# Designing a nanobody against peptidyl-tRNA hydrolase

The nanobody covers a patch of bacterial peptidyl-tRNA hydrolase made up of an exposed strand edge, neighbouring helices and a connecting loop. All structures and binding effects here are predicted by computer, and none has been measured in a laboratory.

Target: MKMYILVRDDIPLGFAMVAVAHASLAGYLKFQESPEVKEWLSGPFFKAVCKVNPKEFENAKLVPDHVVLTESALGNQEVAIVFKPRIEWPKMFKFLKLYREAPSVSPAGATDA

Starting nanobody: QVQLVESGGGLVQAGGSLRLSCAASGFSISTYSTHWYRQAPGKEREWVAAINAKGDRTHYADSVKGRFTISRDNAKNTVYLQMNSLKPEDTAVYYCNVDAKFILGKLGDYWGQGTQVTVSS

Modelled complex:
Amino acid sequence: MKMYILVRDDIPLGFAMVAVAHASLAGYLKFQESPEVKEWLSGPFFKAVCKVNPKEFENAKLVPDHVVLTESALGNQEVAIVFKPRIEWPKMFKFLKLYREAPSVSPAGATDA
Amino acid sequence: QVQLVESGGGLVQAGGSLRLSCAASGFSISTYSTHWYRQAPGKEREWVAAINAKGDRTHYADSVKGRFTISRDNAKNTVYLQMNSLKPEDTAVYYCNVDAKFILGKLGDYWGQGTQVTVSS
Repeated sequence: MKMYILVRDDIPLGFAMVAVAHASLAGYLKFQESPEVKEWLSGPFFKAVCKVNPKEFENAKLVPDHVVLTESALGNQEVAIVFKPRIEWPKMFKFLKLYREAPSVSPAGATDA
Repeated sequence: QVQLVESGGGLVQAGGSLRLSCAASGFSISTYSTHWYRQAPGKEREWVAAINAKGDRTHYADSVKGRFTISRDNAKNTVYLQMNSLKPEDTAVYYCNVDAKFILGKLGDYWGQGTQVTVSS
């Protein structure tokens, strides 16, 4: 059981790190009374932090039980989306890239991780 | 005031159809993804369907796929749920909801009062 946090790939790293911190709190605050969060907290409360492009970010809004995080310092840009912990995830989550991983060799699209 | 109002519920025989509406006021629904949920007495709220802001992508719960269709008319600031081949198990209060947003320590998460759908056998 994981809490997924998806972070925009087009924001500076400092904003991405703050966005993840806010997302974890916002996700807990919205869903804290749910049976799923209570179960998640009784174990290792795993999180998956993924880097997403704008299209992946907008598609993620079709998945229920989430909170969108905005950043006022970036003109109220949407910077992250956090999901209620659950066991079953839509297929789109299978293809998301974890923020901490970079390709072994990439000629373009340098990673910030 | 931001407000979502569900309408179009009622009593219908099994196999019948209903069309639900979710009318937004105080904001433009055109920039939000919209979800339908339902809650039967004594049960947890269940997600039903979603539509993106543009209206070109939709997702459905397995229990309603092929029977329900979510759509939007942004000129009317309204999202719809067409419910066909209704079953007694579809009996519930139906709610619409848009993306919750967390801004400056405040959660913006708005729900209407819902609309009752009752499917008799």

Numbering is sequential along each chain rather than following an antibody scheme. Each step mutates the nanobody and is compared with the parent sequence, the best design so far. Mutations carry forward only where stated.

## Step 1

What happens on changing lysine 101 to serine and phenylalanine 102 to tyrosine in CDR3?

Prediction: The variant is predicted to bind far worse, with no reliable placement on the target. Serine cannot replace lysine's salt bridge to target Glu78, and tyrosine brings a hydroxyl to a site among the target's nonpolar Ala26, Leu29 and Leu69. Either could be responsible.

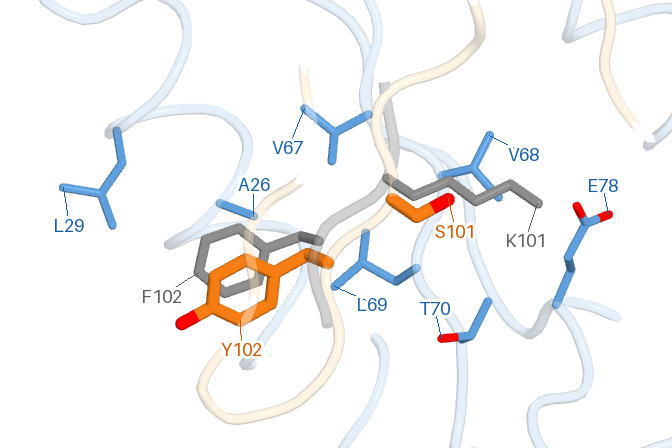
Lysine 101 to serine and phenylalanine 102 to tyrosine near target Ala26, Leu29 and Glu78, with old side chains gray, new ones orange and target residues blue. In every panel, a dashed line is a polar contact in that particular model; some don't hold up in repeat predictions, and the text doesn't count them.

## Step 2

What does alanine 100 to leucine do in CDR3?

Prediction: Modelled binding is far worse, and the docking becomes uncertain. Alanine touches target Lys30 while its backbone hydrogen-bonds to target Val68. Leucine probably needs more room than this close pairing allows.

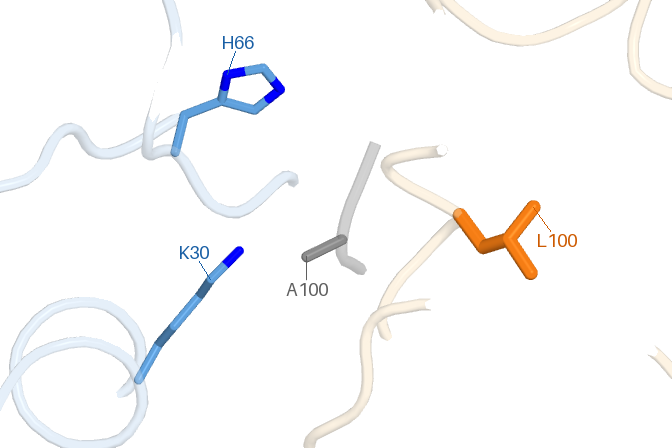
Alanine 100 to leucine, overlaid on the parent's pose, near target Lys30 and His66.

## Step 3

How do phenylalanine 102 to methionine and isoleucine 103 to asparagine fare in CDR3?

Prediction: The pair is predicted to bind better and becomes the parent sequence. Methionine loses target Leu29 but adds backbone bonding to target Thr70. Where isoleucine only grazes Thr70, asparagine hydrogen-bonds to its backbone and side chain, and to target Asn76. A polar residue seems suited here, though the credit cannot be divided.

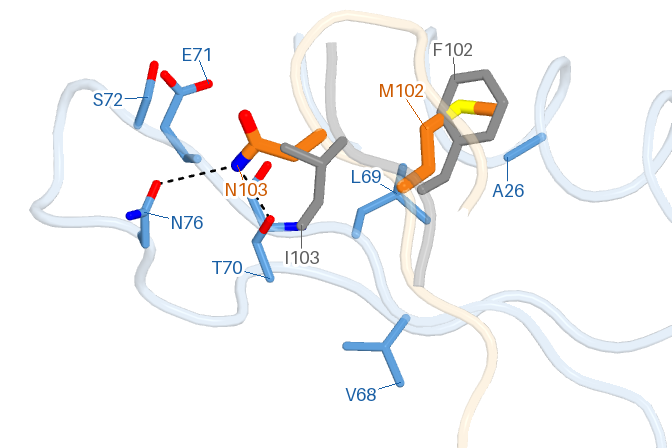
Phenylalanine 102 to methionine and isoleucine 103 to asparagine near target Ala26, Thr70 and Asn76.

## Step 4

What follows from methionine 102 to leucine and leucine 104 to isoleucine in CDR3?

Prediction: Far worse binding is expected. Leu102 trades target Ala26 and Leu69 for Val67, and residue 104 moves from near target Ser72 to His22 and Leu25. Binder Ala100 and Leu107 both lose target Lys30, suggesting that the loop sits differently.

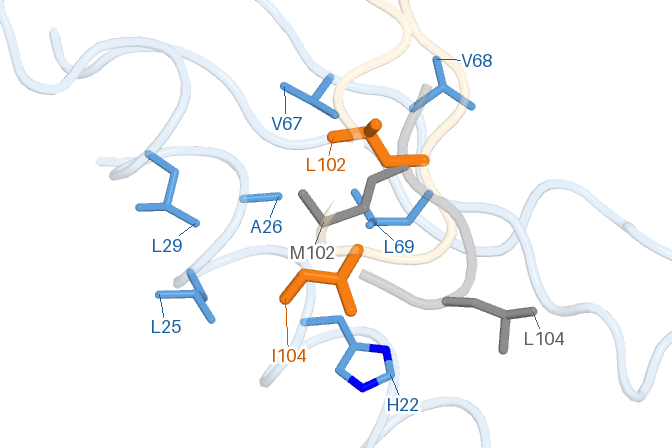
Methionine 102 to leucine and leucine 104 to isoleucine near target His22, Leu25 and Val67.

## Step 5

What about arginine 57 to asparagine in CDR2 with aspartate 99 to proline in CDR3?

Prediction: This design is predicted to bind far worse. Asn57 preserves arginine's hydrogen bond to target Asn59. Proline still touches target His66 but loses aspartate's hydrogen bond to it, along with contact to target Lys61 and Val68. Its rigid ring may also distort the loop.

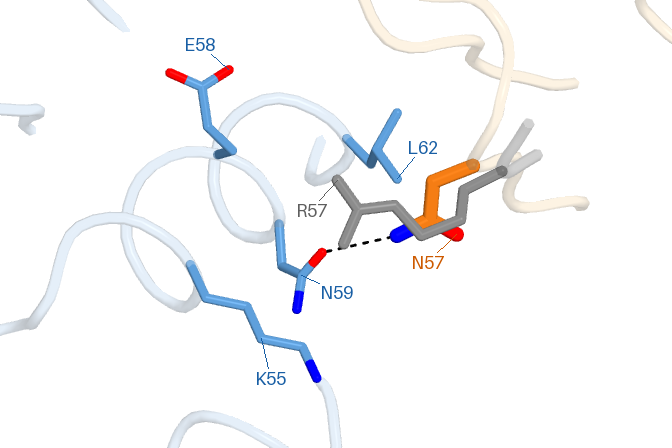
Arginine 57 to asparagine near target Asn59 and Leu62.

## Step 6

What comes of histidine 35 to asparagine in CDR1 with methionine 102 to tyrosine in CDR3?

Prediction: Computed binding is worse. Histidine hydrogen-bonds to the backbone of target Lys61 and rests against Leu62 and Pro64, whereas the smaller asparagine holds no lasting contact. Tyr102 keeps methionine's partners and adds target His22, so position 35 is the likelier cause.

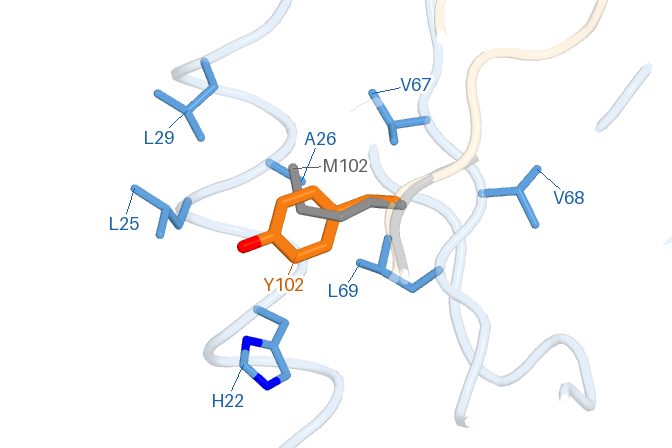
Methionine 102 to tyrosine near target His22, Ala26 and Leu69.

## Step 7

How does CDR2 respond to alanine 50 to phenylalanine and arginine 57 to threonine?

Prediction: The variant is expected to bind far worse, and no dependable complex emerges. A ring may not fit where alanine meets target Leu62, and threonine may be too short to reach target Asn59 as arginine does.

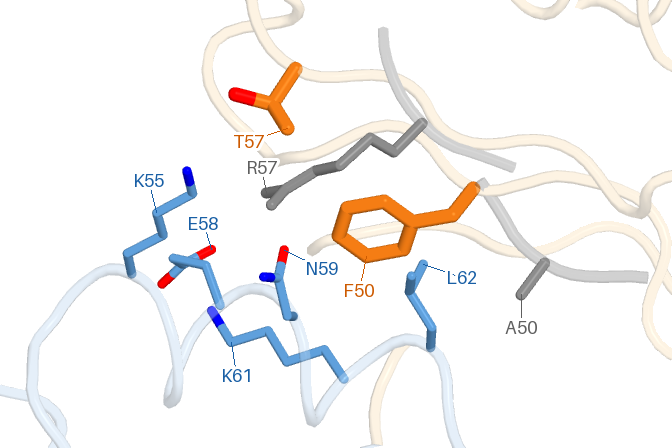
Alanine 50 to phenylalanine and arginine 57 to threonine near target Asn59 and Leu62.

## Step 8

What is the effect of isoleucine 51 to glycine in CDR2 with lysine 101 to arginine in CDR3?

Prediction: Predicted binding is about the same. Residue 51 only brushes target Leu62 in either form. Arginine keeps the salt bridge to target Glu78, though it approaches the like-charged target Lys61. Binder His35 and Tyr37 lose target Pro64 without evident cost.

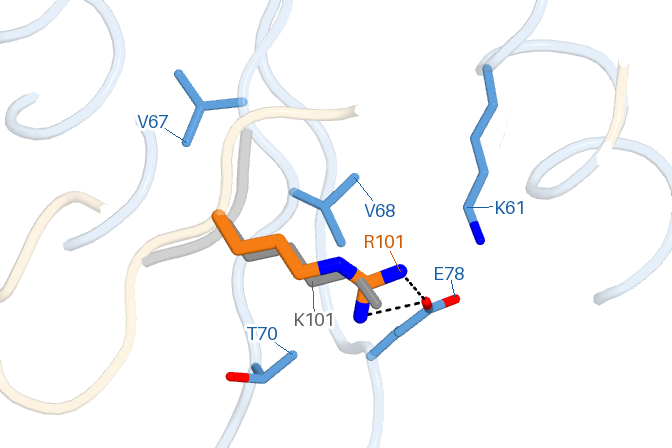
Lysine 101 to arginine near target Lys61 and Glu78.

## Step 9

What do aspartate 99 to tyrosine and leucine 104 to phenylalanine do in CDR3?

Prediction: Together they are predicted to bind far worse. Tyrosine reaches target Pro64 and Asp65 but gives up Lys61, Val68 and the hydrogen bond to His66. Phe104 loses leucine's faint touch on target Ser72. The new contacts apparently cannot replace the old.

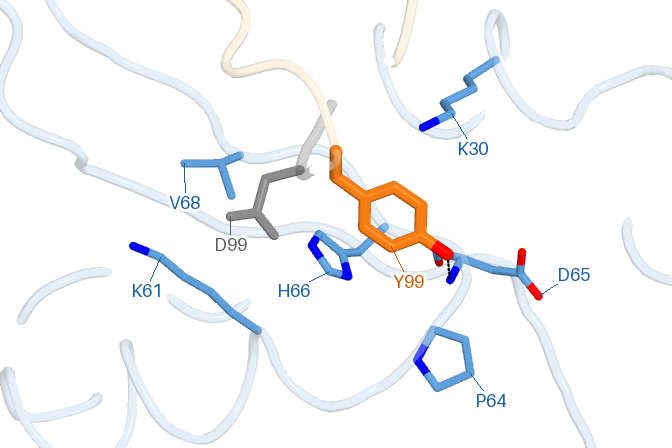
Aspartate 99 to tyrosine near target Pro64, Asp65 and His66.

## Step 10

What happens with histidine 59 to glutamate in CDR2 and methionine 102 to phenylalanine in CDR3?

Prediction: Modelled binding is better, making this the parent sequence. Glu59 lies against target Leu62, which histidine scarcely reaches. The restored phenylalanine regains target Leu29 and keeps the backbone bonds to Val68 and Thr70. Closer packing at either site may outweigh binder Asn103 losing its bond to the Thr70 backbone.

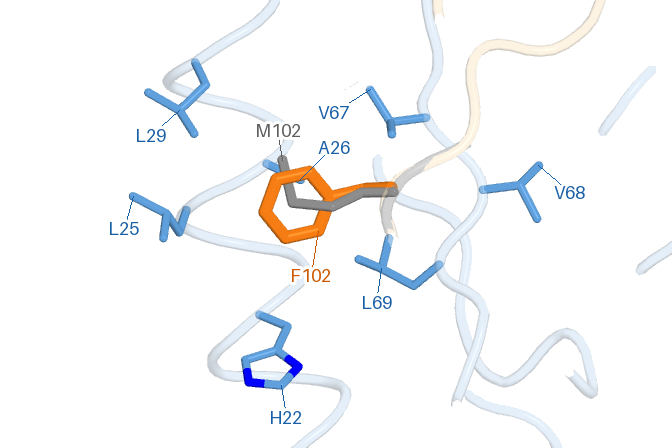
Methionine 102 to phenylalanine near target Ala26, Leu29 and Leu69.

## Step 11

How do serine 33 to leucine in CDR1 and isoleucine 51 to arginine in CDR2 perform?

Prediction: Far worse binding is predicted. Leu33 keeps target Lys61 and adds Leu62, while Arg51 loses a marginal contact with Leu62. Binder His35 loses its hold on target Lys61, Leu62 and Pro64, perhaps displaced by the larger side chains.

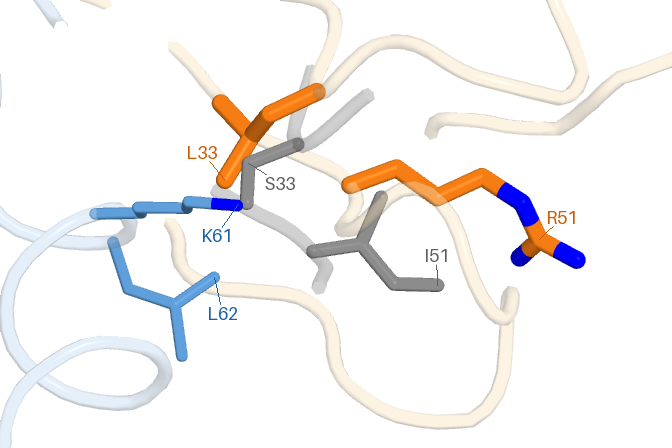
Serine 33 to leucine and isoleucine 51 to arginine near target Lys61 and Leu62.

## Step 12

What does lysine 101 to arginine do alone?

Prediction: Computed binding is essentially unchanged. Arginine retains the salt bridge to target Glu78 and touches Val68, but again nears target Lys61. Either positive side chain seems to serve.

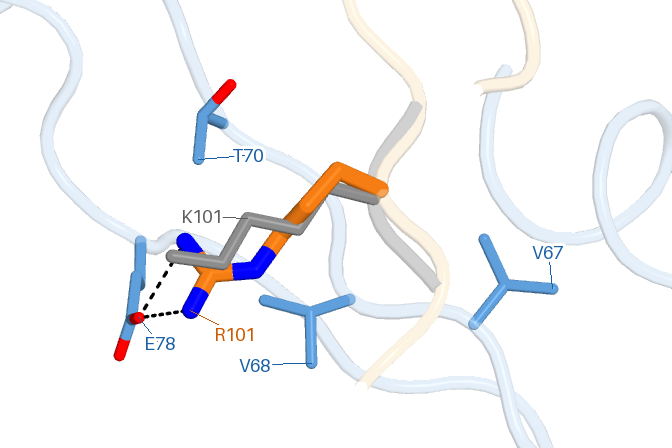
Lysine 101 to arginine near target Val68 and Glu78.

## Step 13

What about serine 33 to alanine in CDR1?

Prediction: The variant is expected to bind about as well. Both small residues sit against target Lys61, suggesting that the hydroxyl contributes little.

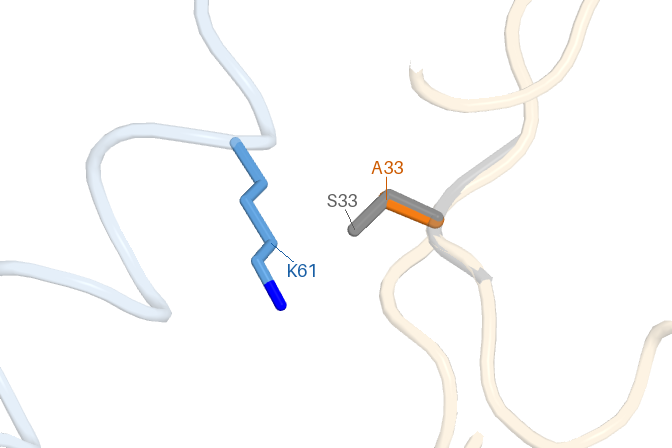
Serine 33 to alanine beside target Lys61.

## Step 14

What follows from phenylalanine 102 to leucine and asparagine 103 to isoleucine in CDR3?

Prediction: This pair is predicted to bind worse. Leucine keeps the backbone pairing and target Leu69 but loses Ala26 and Leu29. Isoleucine touches target Thr70 but cannot make asparagine's side-chain hydrogen bonds to Thr70 and Asn76. Both losses may matter.

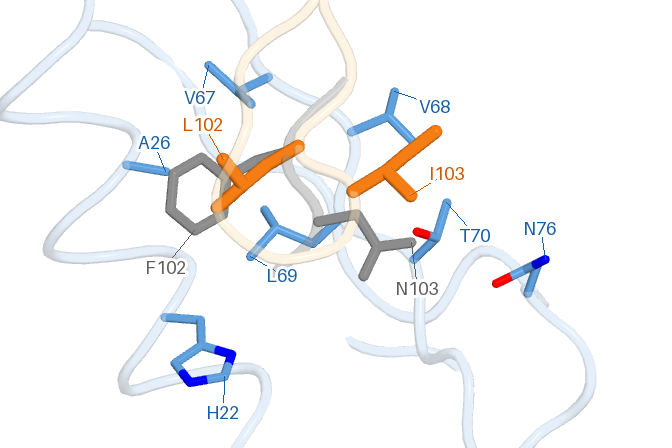
Phenylalanine 102 to leucine and asparagine 103 to isoleucine near target Ala26, Leu69, Thr70 and Asn76.

## Step 15

What comes of arginine 57 to histidine in CDR2 with aspartate 99 to leucine in CDR3?

Prediction: Modelled binding is far worse. His57 lacks arginine's hydrogen bond to target Asn59. Leu99 stays against target Lys61 and Val68 but cannot hydrogen-bond to His66. Nonpolar contact seems a poor substitute for these polar links.

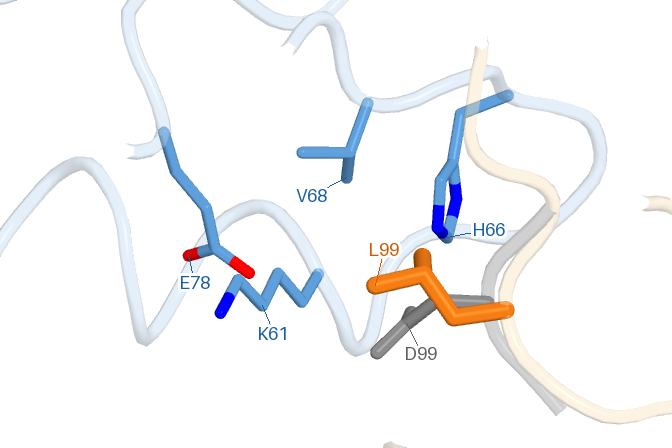
Aspartate 99 to leucine near target Lys61, His66 and Val68.

## Step 16

How do histidine 35 to phenylalanine in CDR1 and alanine 50 to methionine in CDR2 fare?

Prediction: The design is predicted to bind far worse, and its position on the target is unresolved. Phenylalanine cannot reproduce histidine's hydrogen bond to the target Lys61 backbone, and methionine may crowd target Leu62, where alanine fits.

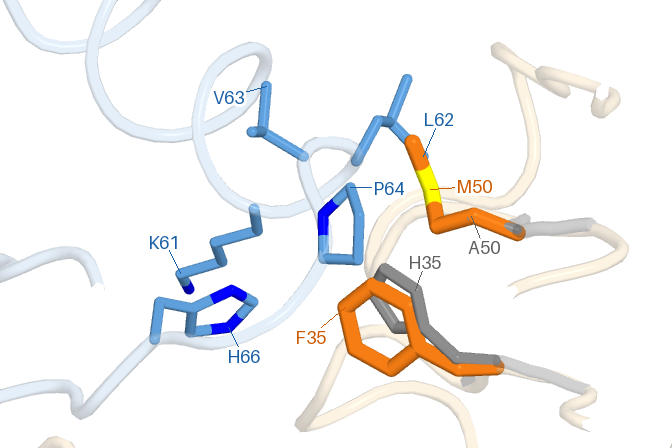
Histidine 35 to phenylalanine and alanine 50 to methionine, overlaid on the parent's pose, near target Lys61, Leu62 and Pro64.

## Step 17

What is the effect of aspartate 99 to glutamate and alanine 100 to glycine in CDR3?

Prediction: Far worse binding is expected. Glutamate keeps the charge but misses the hydrogen bond to target His66. Glycine keeps the backbone pairing with target Val68 but loses Lys30 and Val67. Side-chain size appears to matter at one or both positions.

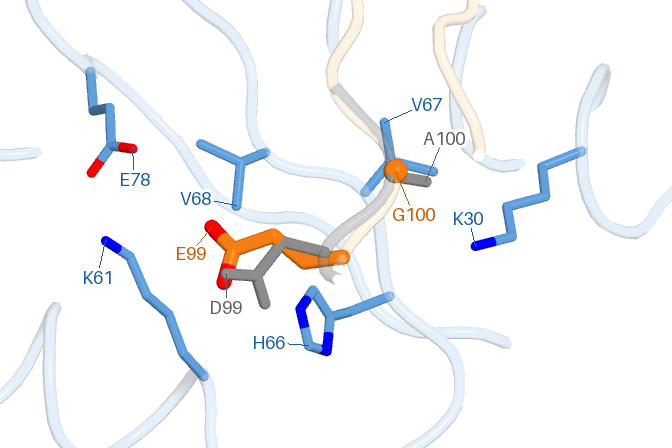
Aspartate 99 to glutamate and alanine 100 to glycine near target Lys30, His66 and Val67.

## Step 18

What does glycine 108 to tyrosine do in CDR3?

Prediction: It is predicted to bind better and becomes the parent sequence. Neither residue holds a lasting target contact, while binder Asn103 regains the target Thr70 backbone and loses Asn76. These contacts do not explain the gain, though replacing glycine might steady the loop.

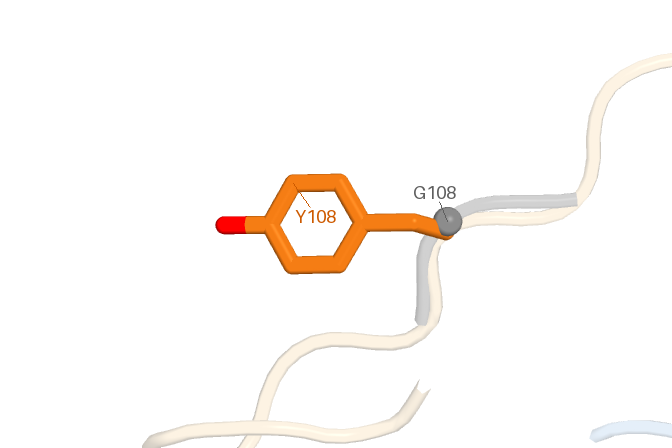
Glycine 108 to tyrosine, with no target residue near enough to draw.

## Step 19

What happens on changing asparagine 97 to glutamate in CDR3?

Prediction: Computed binding stays about level. Glutamate forms a salt bridge with target Lys30, which asparagine only skims. Binder Asp109 already pairs with that lysine, so another acid may add little.

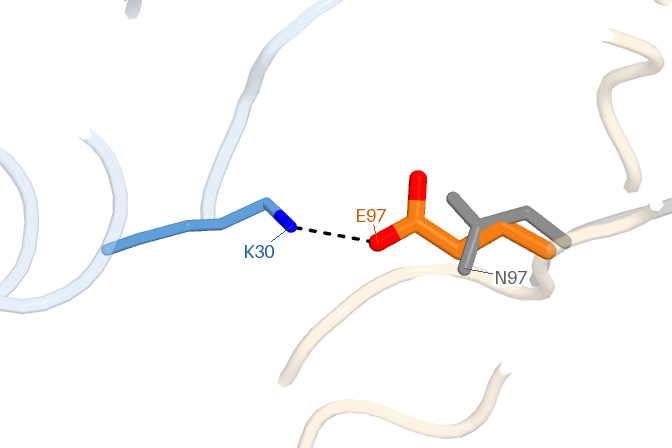
Asparagine 97 to glutamate beside target Lys30.

## What the target wants from a binder

The best design comes from step 18 and is predicted to bind far better than the start, with a confidently modelled interface. It carries histidine 59 to glutamate, isoleucine 103 to asparagine and glycine 108 to tyrosine.

Final nanobody: QVQLVESGGGLVQAGGSLRLSCAASGFSISTYSTHWYRQAPGKEREWVAAINAKGDRTEYADSVKGRFTISRDNAKNTVYLQMNSLKPEDTAVYYCNVDAKFNLGKLYDYWGQGTQVTVSS

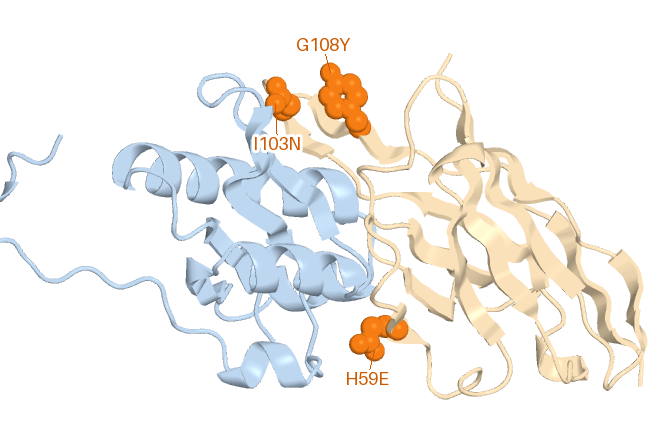
The final complex, with the target pale blue, the binder pale orange and side chains that differ from the start as orange spheres.

The predictions favor a CDR3 that pairs its backbone with the target strand at Val68 and Thr70. Along it, they favor aspartate at 99 for target His66, alanine at 100 for the snug site by Lys30, and lysine or arginine at 101 for Glu78. Phenylalanine at 102 covers target Ala26, Leu29 and Leu69, and asparagine at 103 hydrogen-bonds to Thr70. Tyrosine at 108 seems to help indirectly, while binder Leu107 and Asp109 meet target Lys30.

Around the target stretch from Asn59 to Pro64, the favored binder has a small residue at 33, histidine at 35, alanine at 50, arginine at 57 and glutamate at 59, with framework Tyr37 and Trp47 against Pro64.

The predictions discourage extra bulk at binder positions 33, 50 and 100, leucine at 102, and replacing His35 or Asp99. Of these warnings, only the one at 100 rests on a mutation tested alone.